# Changes to an antibody Fv directed at Copper resistance protein C

The target is Copper resistance protein C from Enterobacteriaceae.

Target sequence: MRHLTHQYPAANAQVTAAPQAITLNFSEGVETGFSGAKITGPKNENIKTLPAKRNEQDQKQLIVPLADSLKPGTYTVDWHVVSVDGHKTKGHYTFSVK

Starting Fv, numbered sequentially along each chain: VH: QVQLVESGGGVVQPGRSLRLSCAASGFTLSDSPMHWVRQTTGKGLEWVAIIEPFIDDEYYADSVKGRLTISRDNSKNTLYLQMNSLRVEDTALYYCARTTFLSGGIFKLKLIWGQGTMVTVSS VL: DIQMTQSPSTLSASVGDRVTITCRASQSISNRLAWYQQKPGKAPNLLIYKASNLQSGVPSRFSGSGSGTEFTLTISSLQPDDFATYYCQQYEVLFTFGQGTRVEIK

This is the structural model for those sequences.
């Protein structure tokens, strides 16, 4: 069963420090070149990200670095992943920055 | 039968624009990662851009960021490469390519390539 | 972008020879390394992915090894059909090809 197990910032979380990256943890390892995320800001703006990469210490974690600091507001994350066994999964969630 | 057919190449002057097309048949283009890859005799193969399925996230090689844009039109099952501010070093044979995967417990990478369309940027 | 360096750039060999081509990544790419063969006038053909997994229909004389930053493609006994240019490609963080190795058969 291939699914998102947890993320940082967590779904529906309010964080006080703007994150430097979004992290997505999955039940299986990921193929980073065929996985990714889009982040939509509180004014429906596309948030600039750097290429997704694998955590070298946790093959099940996708790291999506942010190009700039996030301003206060609610953010929507849309994600897709290809697991190391070839399965495709997608989803979305939100988080807020105070 | 899965096929990719590139078109739109030609000879253009530096600083001009050109749009390449890649017509897909035999599959739904929006369901697969789609790439542009270019080739010259001097540098060989160079990956240019990818558009991913589902959320249409786009990624680019550093050498083309800000000048080349990948996109697709799902109603025409066609991939595009919009090329602006062309430079002599953009002279290349441009391929589109499709990546697919097998699922069900075994990852198996597959690629399908078009025949390429030639872009020549010269004065 | 991750840089991929192949060596040698050109290799001359006889039918029956063992041929080794190396590819070096500027940072770790785990095992996300593919090898392609390309003949003149044709699109590239995937030989190996995941550093060592042979694609269906690829002769068993082709093999790949390595992980991290150092990778090799080996042809155990070169055949006339193996005259081609070979490329490595990383797919760990986006995609990058090596500059290619042209194998000439004498």
């Amino acid at each position: 069963m291939r699914h998102l197990t947890h993320q940082y910032p967590a779904a529906n979380a309010q964080v006080t420090a703007a994150p430097q990256a979004i992290t997505l943890n999955f039940s299986e390892g990921v193929e980073t070149g065929f996985s990714g995320a889009k982040i939509t800001g509180p004014k429906n703006e596309n948030i600039k990200t750097l290429p997704a990469k694998r955590n070298e210490q946790d093959q099940k974690q996708l790291i999506v670095p942010l190009a700039d600091s996030l301003k206060p507001g609610t953010y929507t994350v849309d994600w897709h992943v290809v697991s190391v066994d070839g399965h495709k999964t997608k989803g979305h969630y939100t988080f807020s920055v105070k | 039968q899965v096929q990719l057919v590139e078109s739109g190449g030609g000879v253009v002057q530096p600083g001009r624009s050109l749009r390449l097309s890649c017509a897909a048949s035999g599959f739904t283009l929006s369901d697969s990662p789609m790439h542009w890859v270019r080739q010259t005799t001097g540098k060989g193969l160079e990956w240019v851009a990818i558009i991913e399925p589902f959320i249409d996230d786009e990624y680019y090689a550093d050498s083309v960021k800000g000048r080349l844009t990948i996109s697709r039109d799902n109603s025409k099952n066609t991939l595009y490469l919009q090329m602006n501010s062309l430079r002599v070093e953009d002279t290349a044979l441009y391929y589109c390519a499709r990546t697919t995967f097998l699922s069900g417990g075994i990852f198996k990478l597959k690629l399908i390539w078009g025949q390429g369309t030639m872009v020549t940027v010269s004065s | 972008d991750i840089q991929m360096t192949q060596s040698p750039s050109t290799l001359s060999a006889s039918v029956g020879d063992r041929v080794t081509i190396t590819c070096r990544a500027s940072q770790s790419i785990s095992n996300r390394l593919a090898w392609y063969q390309q003949k003149p006038g044709k699109a590239p053909n995937l030989l190996i992915y995941k550093a060592s997994n042979l694609q269906s229909g690829v002769p068993s004389r082709f093999s790949g090894s390595g992980s991290g930053t150092e990778f090799t493609l080996t042809i155990s006994s070169l055949q006339p059909d193996d005259f081609a240019t070979y490329y490595c490609q990383q797919y760990e963080v986006l995609f990058t090809f090596g500059q290619g190795t042209r194998v000439e058969i004498k």

All structures described here, and every gain, loss or neutral effect, are computed rather than measured.

## The VH CDR3 loop and its neighbors

The first mutant, VH Leu102Arg, is predicted to gain affinity. Leucine and arginine both only graze target Asp85 and Gly86 in these models. A positive charge near Asp85 may help, but the contacts do not establish a cause. The change is kept in the parent sequence.

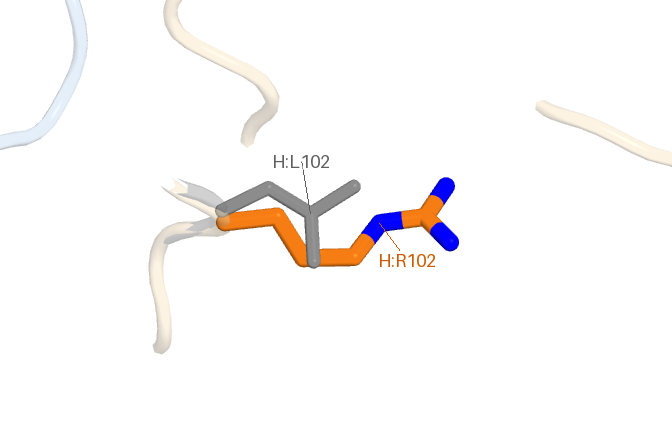
VH Leu102Arg, with the old side chain in gray and the new in orange; target residues, blue in close-ups, are too distant to be drawn here. Dashes in these pictures mark polar contacts in a single prediction; a bond that most other predictions lack is treated as absent in the text.

The predicted verdict on VH His35Ile/Gly104Pro/Phe107Tyr with VL Leu94Phe is greatly reduced binding. In the parent sequence, VH Phe107 lies against target Glu31, Val82 and Asp85, and VL Leu94 against target Pro51, while VH His35 and Gly104 make only marginal contact. The mutant has no reliable pose, and no single change can be blamed.

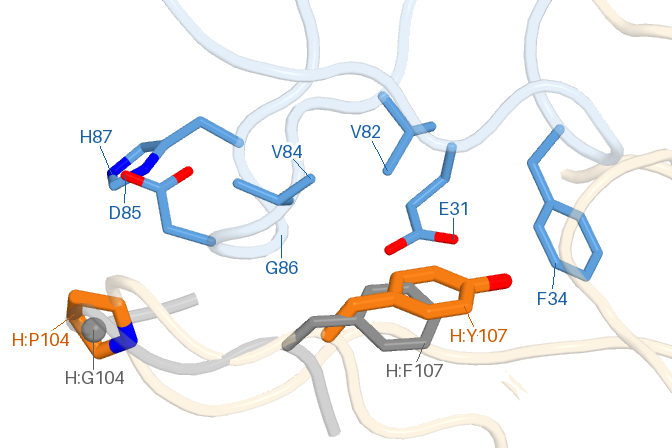
VH Phe107Tyr/Gly104Pro, laid onto the parent pose, near target Glu31, Phe34, Val82 and Val84 to His87.

Taken on its own, VH Pro33Phe appears to disfavor binding strongly in the model. The CDR1 proline rests on target Phe34, and phenylalanine reaches further, to His80 and Val82. However, VH Glu52 loses target Phe34, and VH Phe54 loses target His80 and Lys88, suggesting that the larger ring displaces its neighbors.

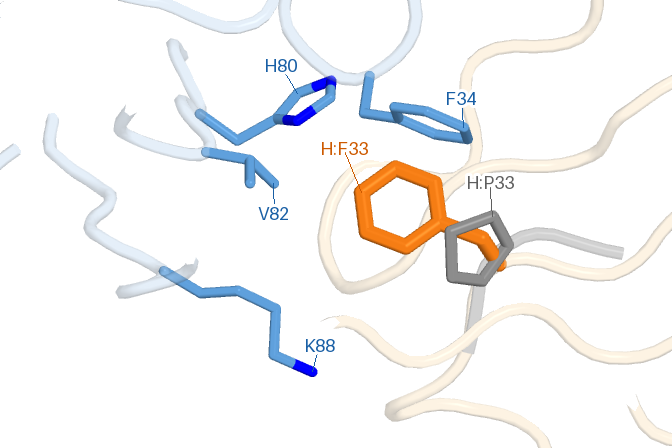
VH Pro33Phe with target Phe34, His80, Val82 and Lys88.

The VH Phe54Gln/Asp56Tyr/Asp57Leu/Thr99Tyr mutant is expected to bind much worse. VH Tyr99 still meets target Phe34, but the three new CDR2 residues scarcely engage the target. The packing of VH Phe54 on target His80, Lys88 and Lys90 disappears, as do the hydrogen bonds from VH Asp57 to target His80 and from the VH Ile55 backbone to target Lys38. This loosening of CDR2 probably contributes.

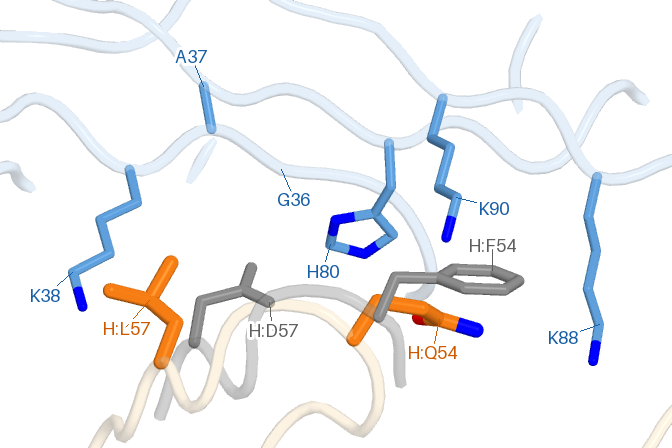
VH Asp57Leu/Phe54Gln with target Gly36, Ala37, Lys38, His80, Lys88 and Lys90.

With VH Lys108Ser, predicted affinity worsens sharply. The lysine makes no consistent contact with the target, yet the mutant cannot be placed with confidence. Contacts do not explain this, although the lysine may support the shape of CDR3.

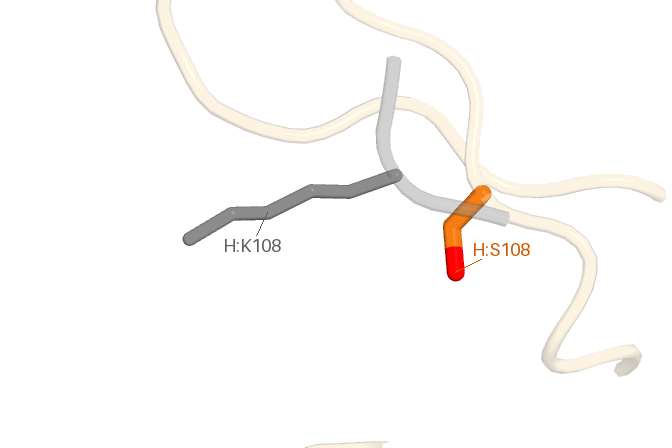
VH Lys108Ser laid onto the parent pose, with no target residue near enough to draw.

For VH Phe101Met/Gly104Ile/Phe107Ile with VL Leu94Ile, the computed result is a large loss. The mutant lacks a dependable pose. It removes the rings of VH Phe101, which lies against target Phe34, Val82 and Lys88, and of VH Phe107, and it replaces a flexible glycine with a branched residue. These effects cannot be separated.

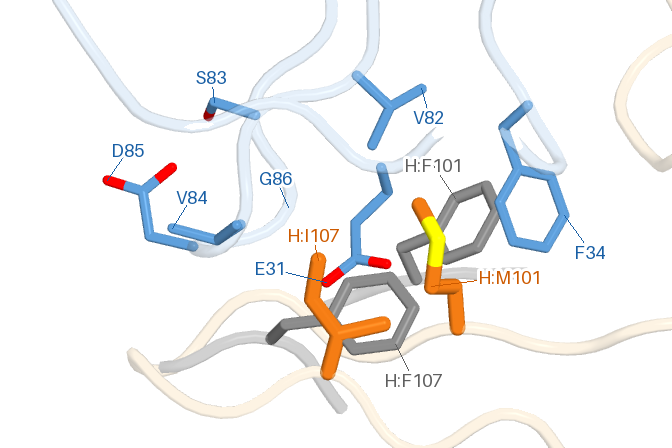
VH Phe107Ile/Phe101Met with target Glu31, Phe34 and Val82 to Gly86.

## Around target Phe34, His80 and Glu31

The verdict on VL Phe95Tyr is a steep fall in predicted binding. Both CDR3 rings sit against target Gly33 and Phe34, and tyrosine adds a hydrogen bond to the Gly33 backbone. The contacts therefore do not account for the loss. Burying the hydroxyl may cost more than its bond returns.

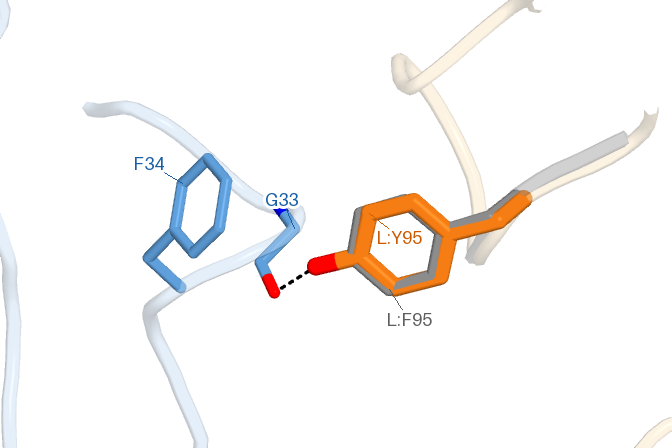
VL Phe95Tyr with target Gly33 and Phe34.

Taken together, VH His35Gly/Phe54Glu/Gly105Glu/Leu109Trp strongly disfavor modelled binding. No trustworthy pose results. Plausible causes include tryptophan crowding the spot where VH Leu109 meets target Phe34, a new negative charge at VH 105 near target Asp85, and removal of the VH Phe54 ring.

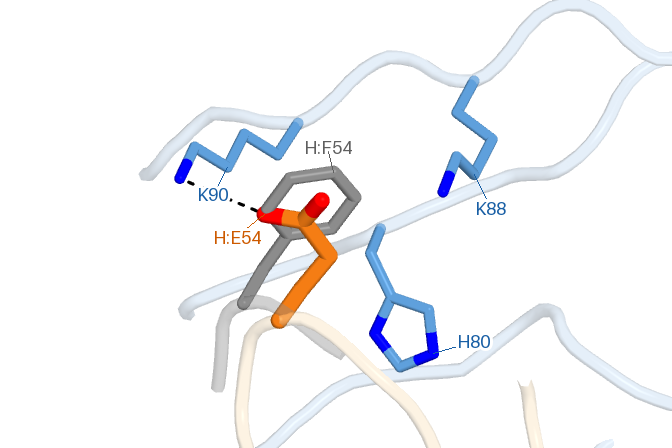
VH Phe54Glu with target His80, Lys88 and Lys90.

The VH Phe54Tyr mutant is predicted to bind about as well as the parent sequence. Tyrosine keeps contact with target His80 and Lys90, though not Lys88, so this position seems to accept either ring. The change is not carried forward.

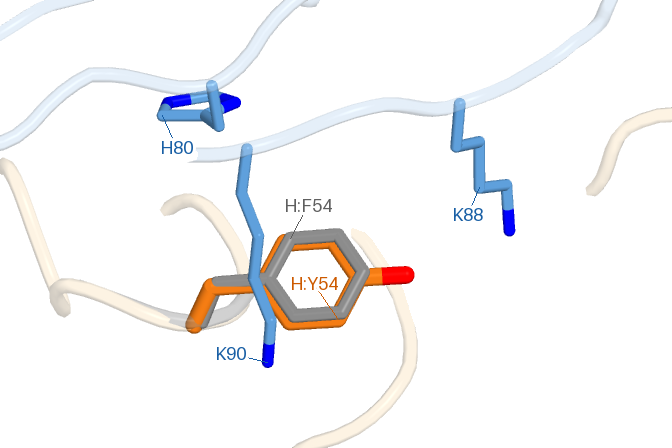
VH Phe54Tyr with target His80, Lys88 and Lys90.

With VL Arg32Tyr, computed affinity drops substantially. The CDR1 arginine forms a salt bridge with target Glu31, despite lying near the like charge of target Arg54. Tyrosine cannot form that bridge, and the mutant's pose is uncertain. The attraction to Glu31 probably outweighs the repulsion.

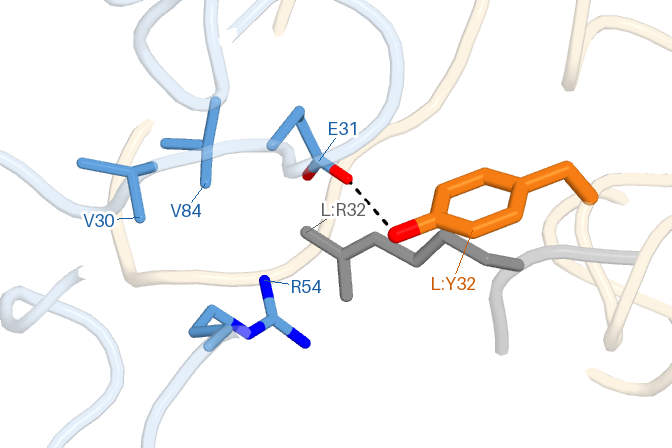
VL Arg32Tyr with target Val30, Glu31, Arg54 and Val84.

## VH CDR2 and the target strands

For VH Pro53Glu, the prediction is a large loss. Proline only brushes target His80, whereas glutamate gains a salt bridge with target Lys88. The new contact does not explain the result. Proline may instead matter because it restricts the CDR2 backbone to a useful shape.

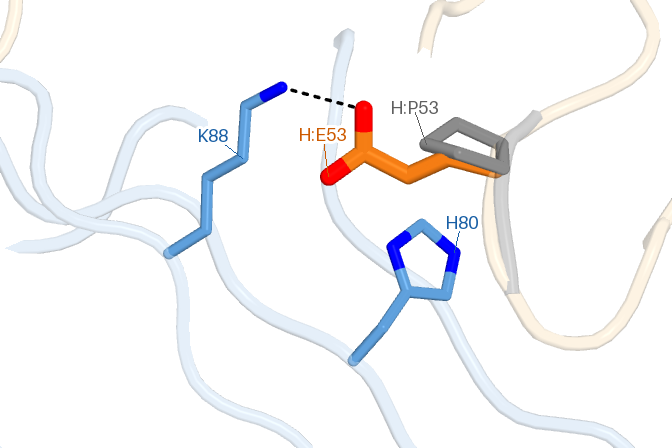
VH Pro53Glu with target His80 and Lys88.

The modelled verdict on VH Ile55Gly is much weaker binding. Isoleucine bridges two target strands, touching Ala37, Lys38, Asp78, Trp79 and His80, and its backbone hydrogen-bonds to Lys38. Glycine retains none of this. The side chain likely both covers this surface and holds the backbone in place.

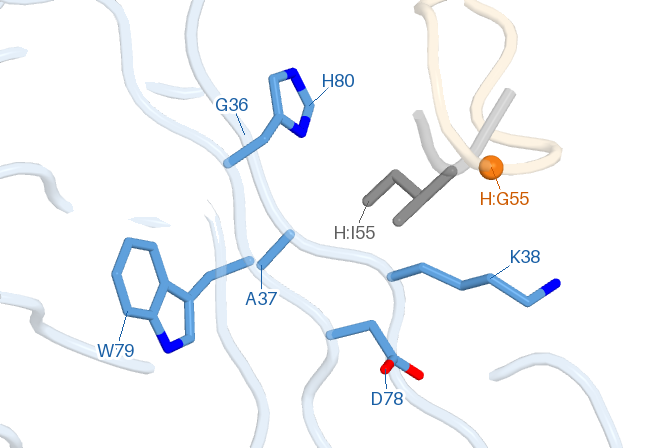
VH Ile55Gly with target Gly36 to Lys38 and Asp78 to His80.

By itself, VH Asp57Ser appears to disfavor binding in the prediction. Aspartate lies against target Lys38 and hydrogen-bonds to target His80, while serine only skims Ala37 and Lys38. VH Glu52 picks up a hydrogen bond to target His80, which evidently does not make up the difference.

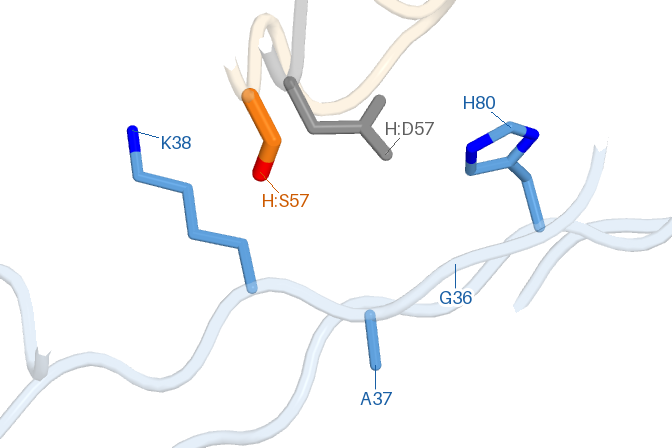
VH Asp57Ser with target Gly36, Ala37, Lys38 and His80.

The VH Asp57Ile mutant is expected to bind far worse than the parent sequence. Isoleucine contacts target Ala37 and Lys38 but cannot hydrogen-bond to His80, and VH Ile55 loses its backbone bond to target Lys38. Nonpolar contact seems a poor substitute for a carboxylate beside lysine and histidine.

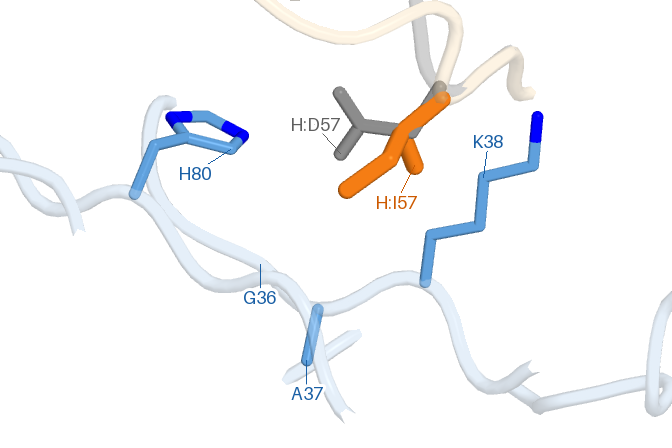
VH Asp57Ile with target Gly36, Ala37, Lys38 and His80.

## VL CDR3 and VH CDR2

With VL Val93Tyr, predicted affinity improves. Valine sits at the edge of contact with target Thr32 and Pro51 to Lys53. The longer tyrosine settles against Pro51 and Lys53, probably because its flat ring suits the proline ring and the lysine's aliphatic stem. VH Tyr59 also comes to rest on target Pro51. This change joins the parent sequence.

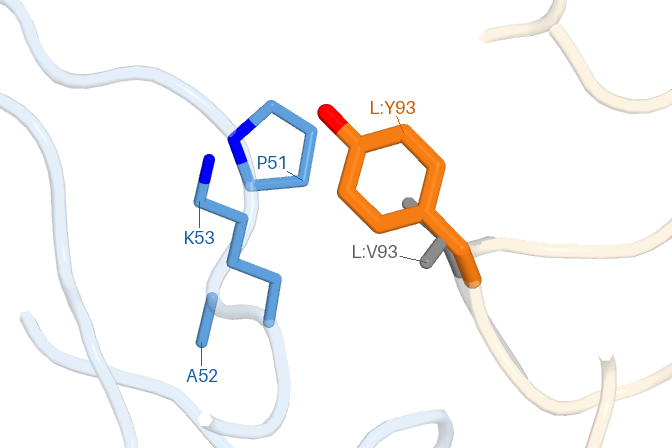
VL Val93Tyr with target Pro51, Ala52 and Lys53.

For VH Pro33Ala/Ile55Leu/Asp57Ile with VL Tyr93Val, the computed result is a large loss. VH Ala33 falls short of target Phe34, and VL Val93 gives up the tyrosine's packing. VH Leu55 touches target Asp78 to His80, but the CDR2 hydrogen bonds to Lys38 and His80 are gone. VH Asp57Ile and valine at VL 93 have each been unfavorable separately, so the result says little about the leucine.

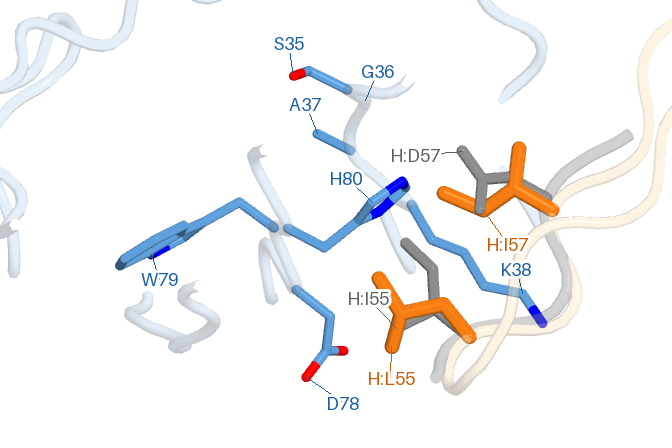
VH Ile55Leu/Asp57Ile with target Ser35 to Lys38 and Asp78 to His80.

The predicted verdict on VH Glu52Phe/Ile55Leu/Phe101Val with VL Glu92Asp is improved binding. VH Phe52 replaces a charge with a ring against target Phe34 and His80, plausibly a better match for these aromatic residues. VH Leu55, now alongside Asp57, spans both target strands, adds Trp79 and keeps the backbone bond to Lys38. VH Val101 retains target Phe34 and Val82 but not Lys88. VL Asp92 preserves the salt bridge to target Arg54 and the backbone bond to target Thr32. All four changes enter the parent sequence, and none can be credited individually.

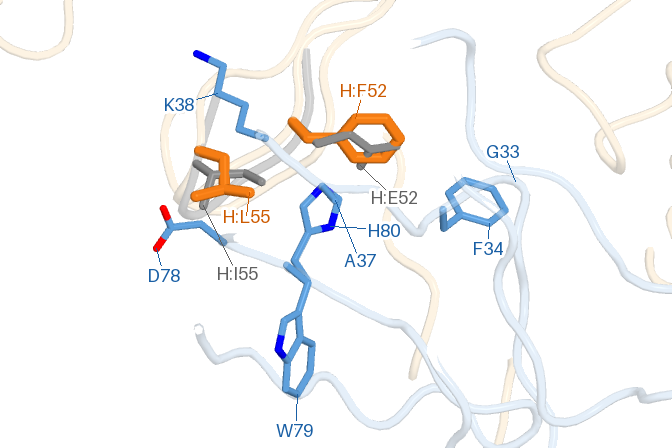
VH Ile55Leu/Glu52Phe with target Gly33, Phe34, Ala37, Lys38 and Asp78 to His80.

On its own, VH Asp57Val strongly disfavors computed binding. Valine touches target Lys38 but lacks the hydrogen bond to His80, and VH Leu55 loses its backbone bond to target Lys38. As with isoleucine, a nonpolar residue here seems to unsettle the adjoining loop.

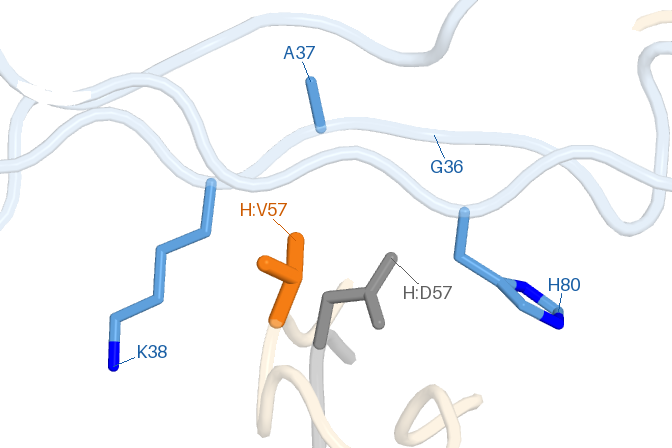
VH Asp57Val with target Gly36, Ala37, Lys38 and His80.

## The resulting interface

The best design carries VH Glu52Phe/Ile55Leu/Phe101Val/Leu102Arg and VL Glu92Asp/Val93Tyr. It is predicted to bind far better than the starting Fv, and its interface is modelled with confidence.

Final sequence: VH: QVQLVESGGGVVQPGRSLRLSCAASGFTLSDSPMHWVRQTTGKGLEWVAIIFPFLDDEYYADSVKGRLTISRDNSKNTLYLQMNSLRVEDTALYYCARTTVRSGGIFKLKLIWGQGTMVTVSS VL: DIQMTQSPSTLSASVGDRVTITCRASQSISNRLAWYQQKPGKAPNLLIYKASNLQSGVPSRFSGSGSGTEFTLTISSLQPDDFATYYCQQYDYLFTFGQGTRVEIK

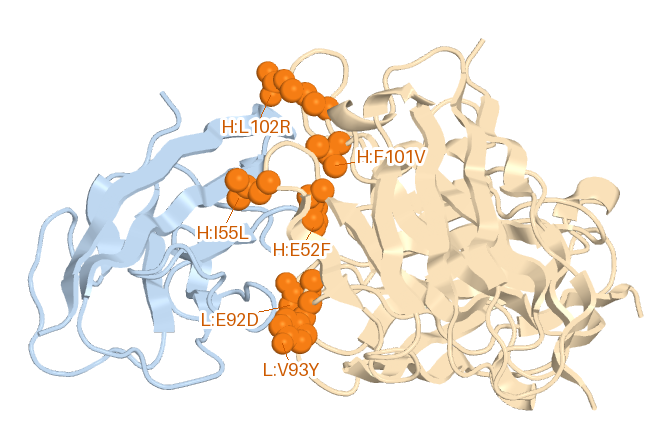
The final complex, with the target in pale blue, the binder in pale orange and side chains that differ from the start as orange spheres.

The predictions favor a largely nonpolar enclosure for target Phe34, supplied by VH Phe52, Thr99, Val101 and Leu109 and by VL Tyr91 and Phe95. Along the target strands, they favor isoleucine or leucine at VH 55, with its backbone bonded to target Lys38, and aspartate at VH 57, bonded to target His80. Either phenylalanine or tyrosine suits VH 54, beside target Lys90.

At the target loops, the favored partners are tyrosine at VL 93 for Pro51 to Lys53, arginine at VL 32 for Glu31, and an acidic residue at VL 92 for Arg54. Arginine is also favored at VH 102, and in the final model it forms a salt bridge with target Asp85, next to where VH Phe107 packs.

The predictions disfavor a bulky ring at VH 33, tyrosine at VL 95, glycine at VH 55, and serine or branched nonpolar residues at VH 57. They also favor keeping VH Pro53 and Lys108, which make little or no contact themselves. An added hydrogen bond or salt bridge does not by itself make a better design against this target.